The target was the bacterial copper-sensing transcriptional repressor CsoR: MSEHPSHSEQLPRLNRAAGQIEGIKRMIGEGQYCVDILTQLRAVRSALKTIELSVLETHMKSCLTDRCCTGEKQRDDQITEIMTLLKKYE

The starting design was a 92-residue minibinder: SEKEEKKKIAKLIIKDIKKAKKKAKKIAKKAPKKISKELDAFIDSAFKAQLEYLEANVEAGASPEQLEDLREDINEMNDSILETLEIIVKNQ

Predicted structure:
Amino acid sequence: MSEHPSHSEQLPRLNRAAGQIEGIKRMIGEGQYCVDILTQLRAVRSALKTIELSVLETHMKSCLTDRCCTGEKQRDDQITEIMTLLKKYE
Amino acid sequence: SEKEEKKKIAKLIIKDIKKAKKKAKKIAKKAPKKISKELDAFIDSAFKAQLEYLEANVEAGASPEQLEDLREDINEMNDSILETLEIIVKNQ
Repeated sequence: MSEHPSHSEQLPRLNRAAGQIEGIKRMIGEGQYCVDILTQLRAVRSALKTIELSVLETHMKSCLTDRCCTGEKQRDDQITEIMTLLKKYE
Repeated sequence: SEKEEKKKIAKLIIKDIKKAKKKAKKIAKKAPKKISKELDAFIDSAFKAQLEYLEANVEAGASPEQLEDLREDINEMNDSILETLEIIVKNQ
């Protein structure tokens, strides 16, 4: 648990996205035009995608500094894990 | 005008993204062949996501201040990506 990399730098980005989501909820409650709602949803989705890739990026960095799992993995196992994750999020 | 200011900031962000992608691709070419293809795909995905992030926020009516904040956020992301790619290449 404490041996995994920190993703705390994503918290400000997530807080911003949460505020955007609250705004969308208000737009729906007000009956705003669907295209306007879709536009705001797309903005949130794009923000979350960048956060997802930043989390993946941080994980790759930590694996190469022996912090990824328990710090017990060999270099070859770390590279294999990175390859697996990169392929999954292609 | 505000409209002109938004357009100027957006153009600067696009320039920043393209410059960072070019640097990232150059670094990734030094990576071991067994991960080079996957790193290249990650770079393409990351920078495509950044362009979509900018585009979606412009369409959503982001203010000049919000676009400047977005620019700073993107530049921080790209500094981190470039550092990570250097670590990957250096430790191989």

The site ran along the target's helices. One end was mostly polar and included R13, R16, Q40 and R42. The middle held S46, K49, T50, L53 and E57, and the other end offered a hydrophobic patch of M60, L64, I79, M83 and L86, with K61 alongside. The binder lay against this surface with its second and third helices. From helix 2, F42 reached target L53, M60 and L86, while Y53 covered target S46, A47 and T50. From helix 3, D73 formed salt bridges with target R13 and R16, and E83 with target K61. All structures and outcomes here were computed rather than measured, and real binding may differ.

The first mutant combined F42L in helix 2 with E76V in helix 3, and it was inferior to the start by the score. The phenylalanine had rested against target L53, L56, E57, M60 and L86, whereas leucine retained only L86. Position 76 merely grazed target R13 in either form, so the missing ring seemed the likelier cause. The start remained the working design, the one on which further mutants were built.

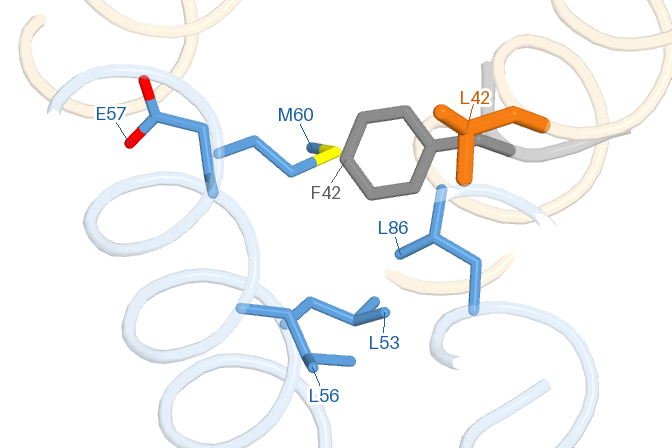
F42L is shown with target L53, L56, E57, M60 and L86, with the old side chain gray, the new one orange and target residues blue. The close-ups each come from a single predicted structure, whose polar contacts are dashed; some don't hold up in repeat predictions, and the text doesn't count them.

M77Y and E83D, both in helix 3, gave a mutant far inferior by the score. The methionine had lain against target R13 and T50, but tyrosine met L53 and S54 instead, and binder K34 and I35 lost their hold on the hydrophobic patch. Aspartate preserved the salt bridge to target K61, which suggested that the rigid ring was the harder change to accommodate.

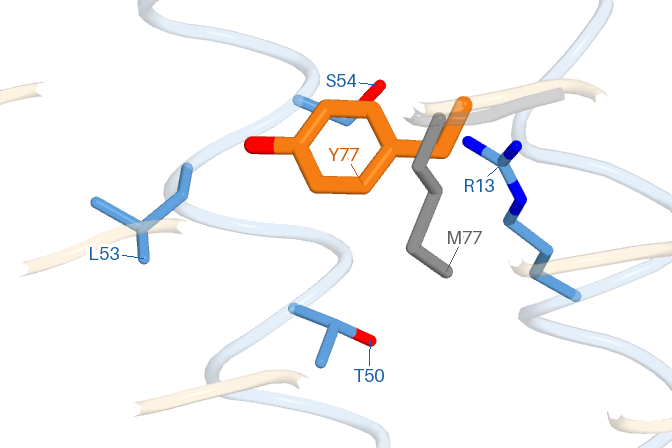
M77Y is shown with target R13, T50, L53 and S54.

With A49L in helix 2 and Q92R at the binder's tail, the design was inferior by the score. Leucine pressed against target K49, T50 and L53, which alanine had only brushed, while position 92 stayed peripheral. Binder F42 lost contact with target L56 and E57, so the added bulk may have disturbed the seating of the helix.

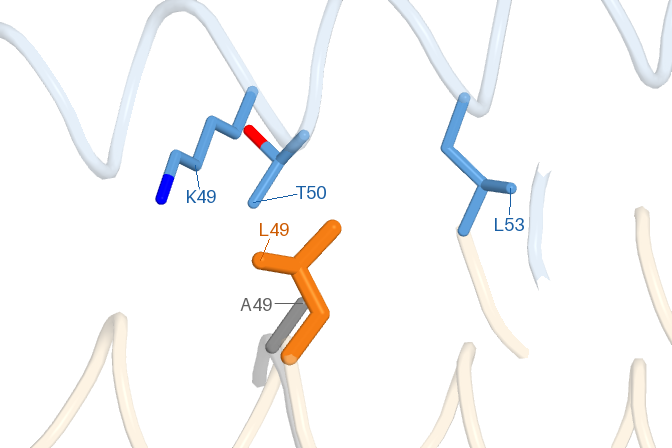
A49L appears beside target K49, T50 and L53.

Pairing A49P with A60V, both in helix 2, proved far inferior by the score. The binder could no longer be placed reliably on the target. Proline tends to break helices, and valine might have crowded the spot where the backbone of binder A60 had hydrogen-bonded to target Q40; either could have been responsible.

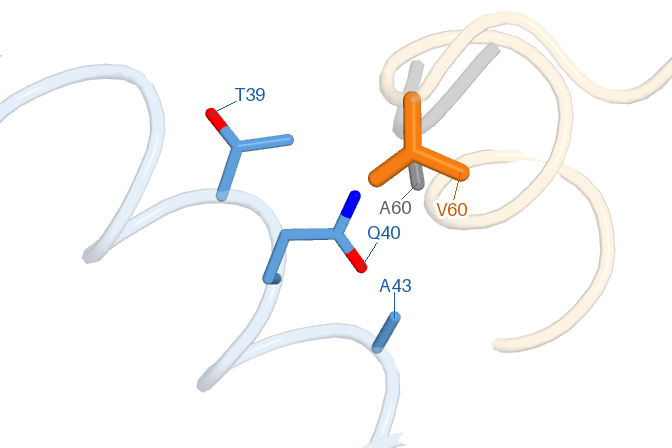
A60V is drawn with target T39, Q40 and A43.

The mutant carrying I35A and E76A was about level by the score and was not kept. In helix 2, alanine reduced the packing of position 35 against target M83 to a light touch, and position 76 still only skimmed target R13. Neither original side chain appeared essential.

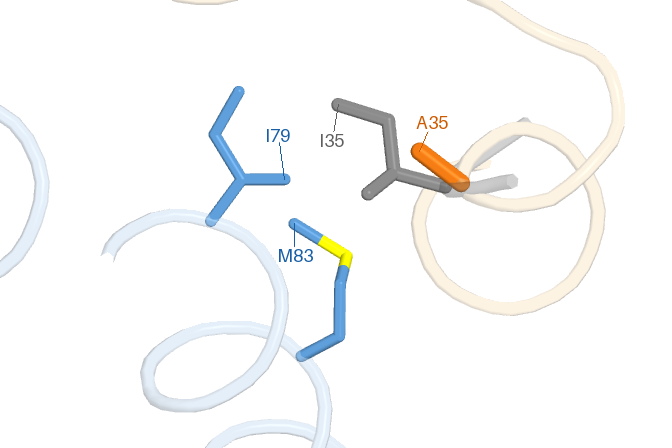
I35A is shown near target I79 and M83.

F42E together with A56S was far inferior by the score, and the prediction settled on no dependable arrangement. Binder A56 had sat against target A43, and F42 in a largely hydrophobic recess. Burying a carboxylate there, beside target E57, would probably be costly, although the serine was not tested separately.

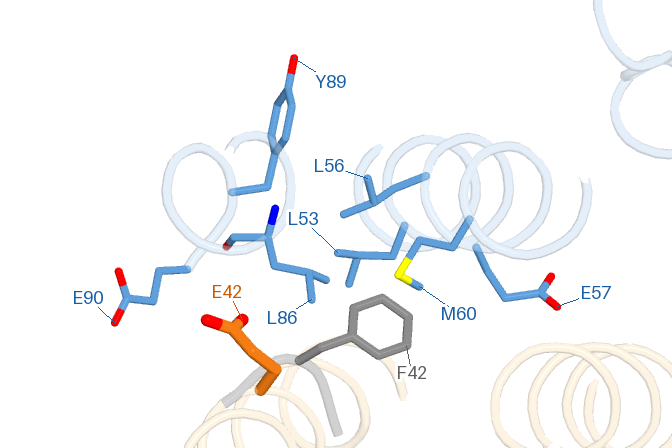
F42E, laid onto the earlier design's pose, is shown with target L53, E57, M60 and L86.

Next came S45T and Q50L in helix 2, a pair superior by the score. Serine had scarcely reached the target, whereas threonine, with its extra methyl group, nestled against target L53, L86 and Y89. Position 50 only grazed target T50 before and after. Binder E52 also gained a salt bridge to target K49, though some packing was lost elsewhere. The contacts pointed to threonine without isolating it, and both substitutions entered the working design.

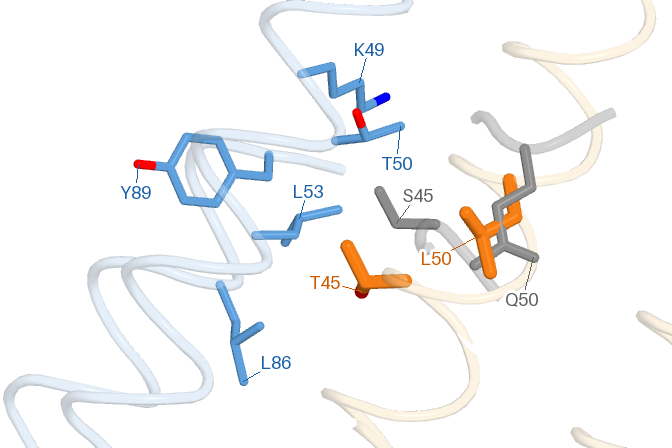
S45T and Q50L appear with target K49, T50, L53, L86 and Y89.

Against this new working design, F42I with D73E was far inferior by the score. Binder F42 had contacted target E57, M60 and L86, and D73 had paired with target R13 and R16, but the mutant had no trustworthy placement. Since glutamate conserved the charge, trading a flat ring for a branched side chain was the more plausible culprit.

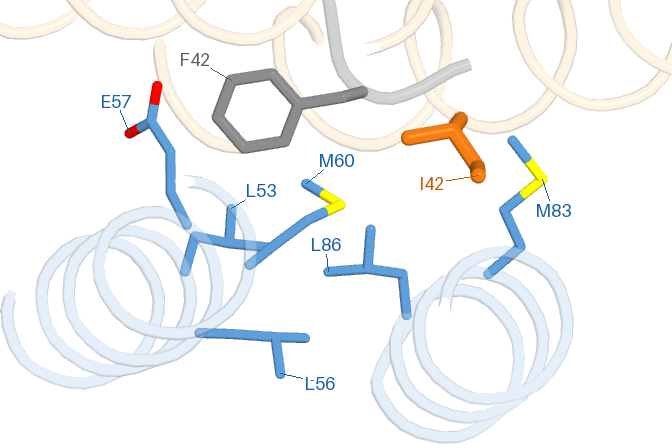
F42I is drawn among target L53, E57, M60 and L86.

I35K and A49V produced a design far inferior by the score. Lysine exchanged packing against target L64 for a salt bridge with target D76, and valine reached target T50 as well as K49. Meanwhile binder E38 lost target I79 and M83, and binder F42 lost target E57. The new contacts may have come at the expense of the fit along helix 2.

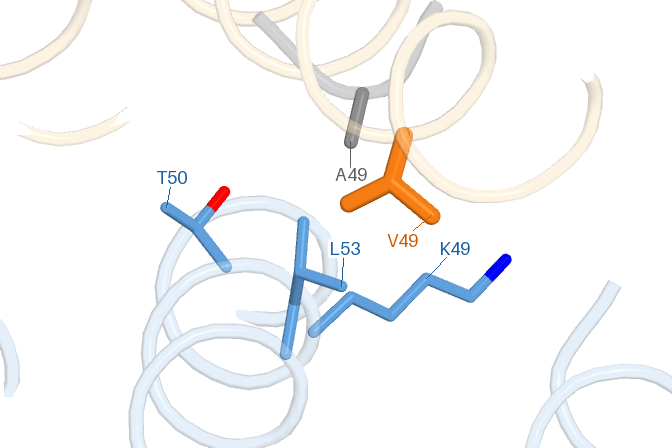
A49V is shown with target K49, T50 and L53.

The combination of E59D in helix 2 and T84D in helix 3 was superior by the score and became the working design. The shorter D59 gave up a salt bridge to target R42. D84 replaced a hydrogen bond to target E57 with a salt bridge to target K61, and binder I81 gained a backbone hydrogen bond to that glutamate. These gains perhaps outweighed both the lost bridge and the repulsion between binder D84 and target E57.

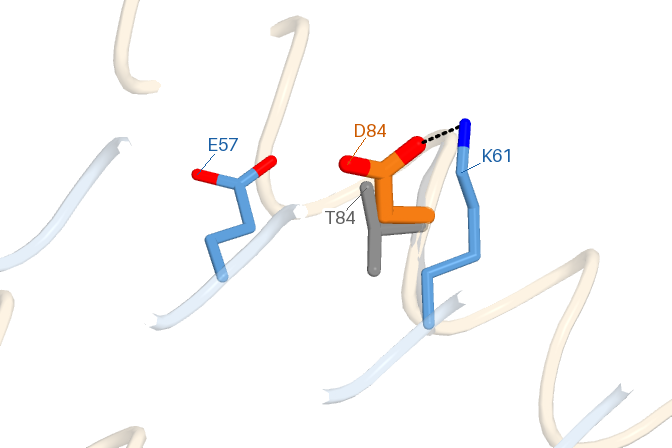
T84D appears with target E57 and K61.

E38L, alone in helix 2, was superior by the score and was carried forward. Glutamate had lain against target I79 and M83; leucine kept both and added M60 and I82, while binder L39 also reached target M60. Binder I35 lost target L64, and binder E76 its salt bridge to target R13. The benefit belonged to this one substitution, probably because a nonpolar side chain suited the hydrophobic patch better than a charge.

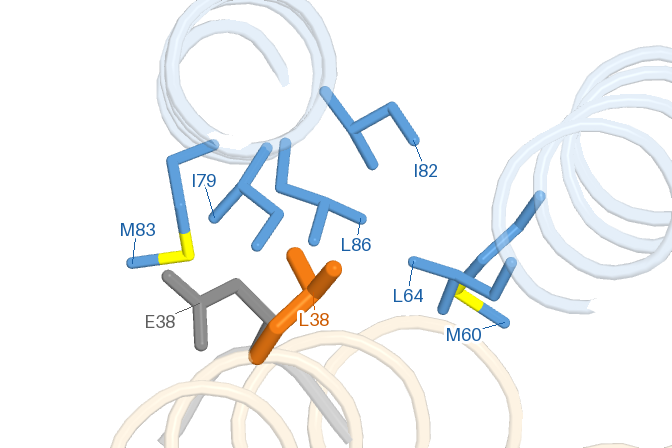
E38L is shown with target M60, I79, I82 and M83.

A mutant with A49Y and Y53D was far inferior by the score. The new tyrosine lay against target K49, L53 and Y89 and hydrogen-bonded to the Y89 backbone. Aspartate hydrogen-bonded to target S46 but lost the old ring's contact with target A47. Binder T45 also parted from target L86 and Y89, so the added hydrogen bonds apparently did not repay the disturbed packing.

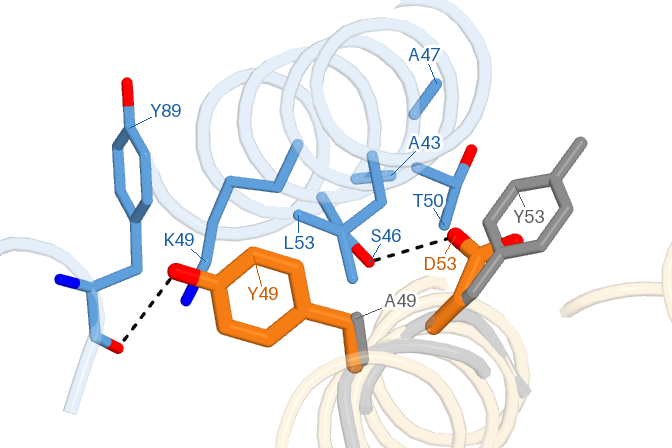
Y53D and A49Y are drawn with target S46, A47, K49, T50, L53 and Y89.

Combining L38E with I88K in helix 3 left the design far inferior by the score, with no reliable predicted complex. Binder L38 and I88 had both engaged the hydrophobic patch, the latter at target M60 and L64 and the adjoining K61. Introducing two charges there probably undermined that end of the interface.

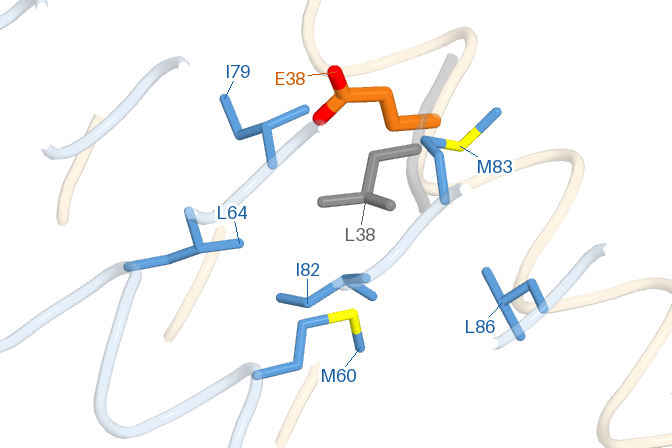
L38E, laid onto the earlier design's pose, appears with target M60, I79, I82 and M83.

K34E with I88V was roughly equal by the score, and the working design stood. Reversing the charge at position 34 in helix 2 turned a salt bridge with target D76 into a like-charge pairing and removed packing against target I79. Valine kept target K61 and L64 but lost M60. The salt bridge seemed to contribute little.

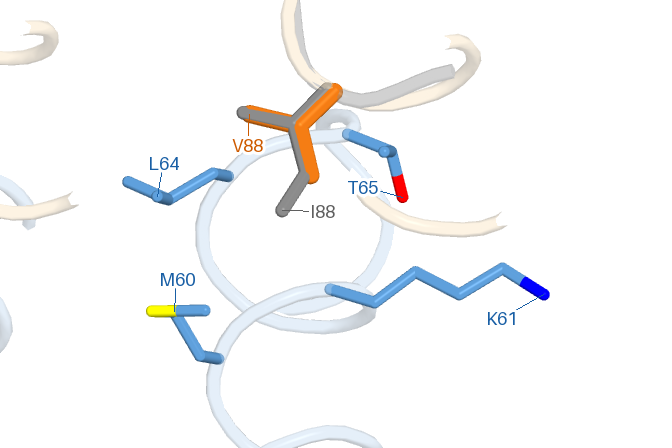
I88V is shown with target M60, K61, L64 and T65.

On its own, L39I in helix 2 was comparable by the score and was not adopted. Leucine had leaned on target M60, while isoleucine made no consistent contact, suggesting that this interaction was dispensable.

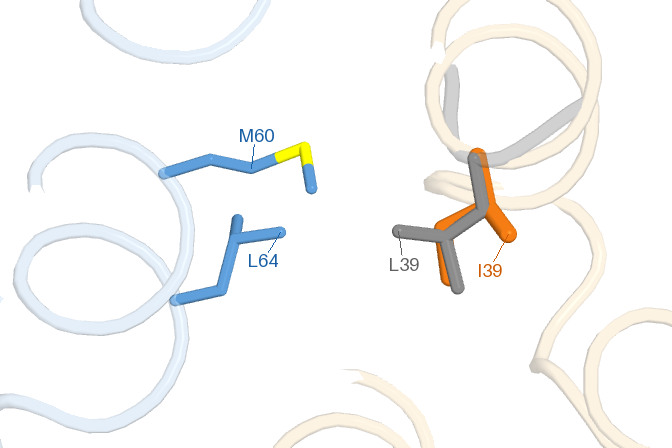
L39I is drawn near target M60 and L64.

The L38K and L50I mutant was inferior by the score. Lysine still lay along target I79 and M83 but lost M60 and I82, and binder K34, I35 and A41 also shed contacts with the patch. Position 50 remained marginal, so the charge at 38 was the likelier liability.

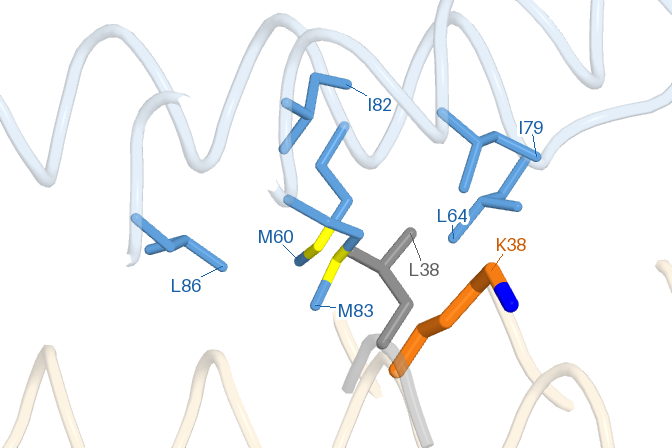
L38K appears with target M60, I79, I82 and M83.

When L39I was joined by D59N, the result was about even by the score, and neither was retained. Position 39 again lost target M60, while binder I35 shifted from target I79 to L64. Asparagine, like aspartate, only brushed target T39, so a charge at 59 appeared unnecessary.

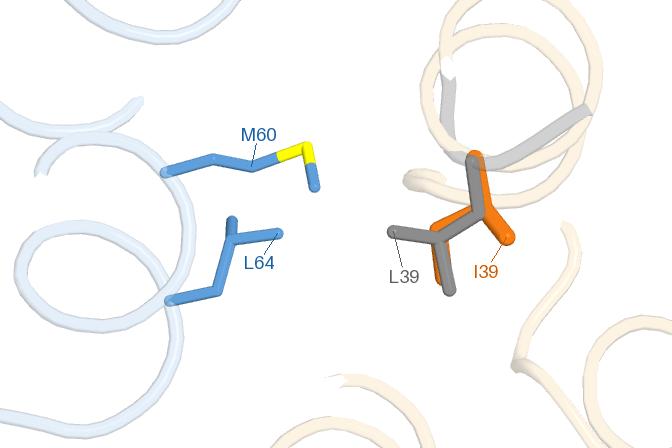
L39I is shown beside target M60 and L64.

L50V plus I88V was on a par with the working design by the score and did not replace it. Position 50 still hardly met target T50, and V88 held target K61 and L64 without M60. Binder D73 lost its salt bridge to target R13; the contacts did not explain why these losses cost so little.

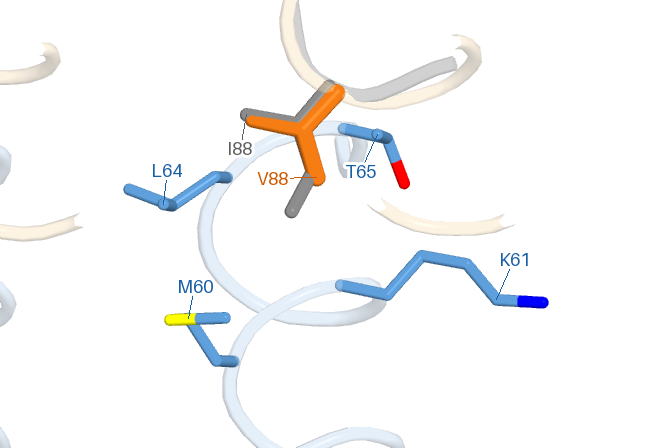
I88V is drawn beside target M60, K61, L64 and T65.

L38V with D59E was essentially tied by the score and was not carried forward. Valine kept target I82 and M83 while losing M60 and I79, and glutamate did not recover its salt bridge to target R42. Nonpolar character at 38 may therefore have mattered more than reach.

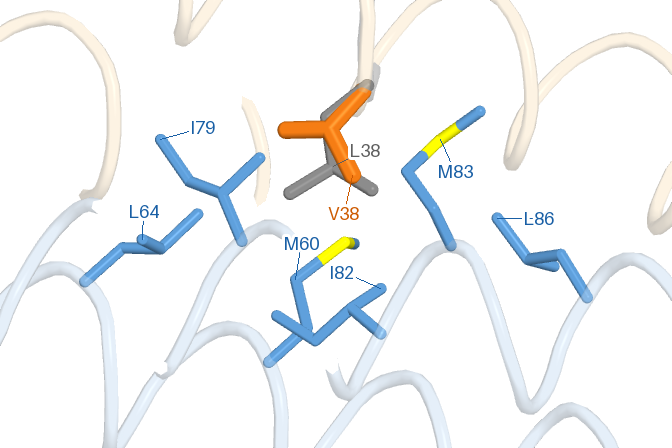
L38V is shown with target M60, I79, I82 and M83.

The best design overall, far superior to the start by the score and with a confidently predicted interface, carried E38L, S45T, Q50L, E59D and T84D: SEKEEKKKIAKLIIKDIKKAKKKAKKIAKKAPKKISKLLDAFIDTAFKALLEYLEANVDAGASPEQLEDLREDINEMNDSILEDLEIIVKNQ

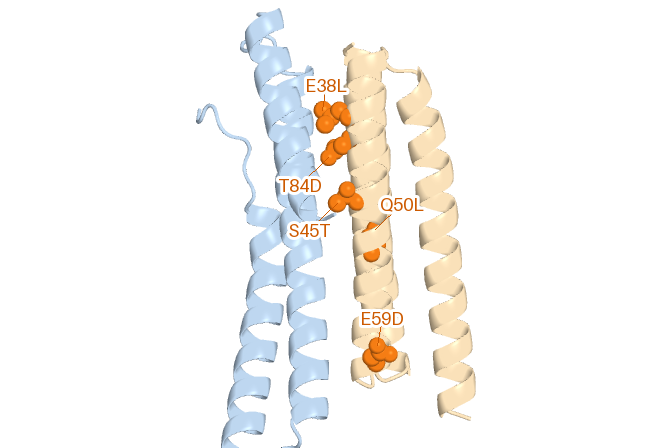
The whole final complex is shown with the target pale blue, the binder pale orange and side chains that differ from the start as orange spheres.

Taken together, the predictions favored a binder that covered the target's hydrophobic surface from helix 2. That meant a nonpolar side chain such as leucine at 38, facing target M60, I79, I82 and M83, and phenylalanine at 42, against target M60 and L86. Threonine at 45, meeting target L53, L86 and Y89, and aspartate at 84, pairing with target K61, were also favored, though each arrived with a second substitution. The best design retained alanine at 49, tyrosine at 53, aspartate at 73 and methionine at 77, plus an aliphatic residue at 88 against target L64. Binder positions 34, 35, 39, 50 and 59 tolerated at least some change.

The predictions argued against charges at binder positions 38, 42 and 88, removal of the ring at 42 or 53, tyrosine at 77, and proline or larger side chains at 49. Most of these cautions rested on paired substitutions and remained inferences. Across them, extra contacts tended not to help when they disturbed the packing already in place along helix 2.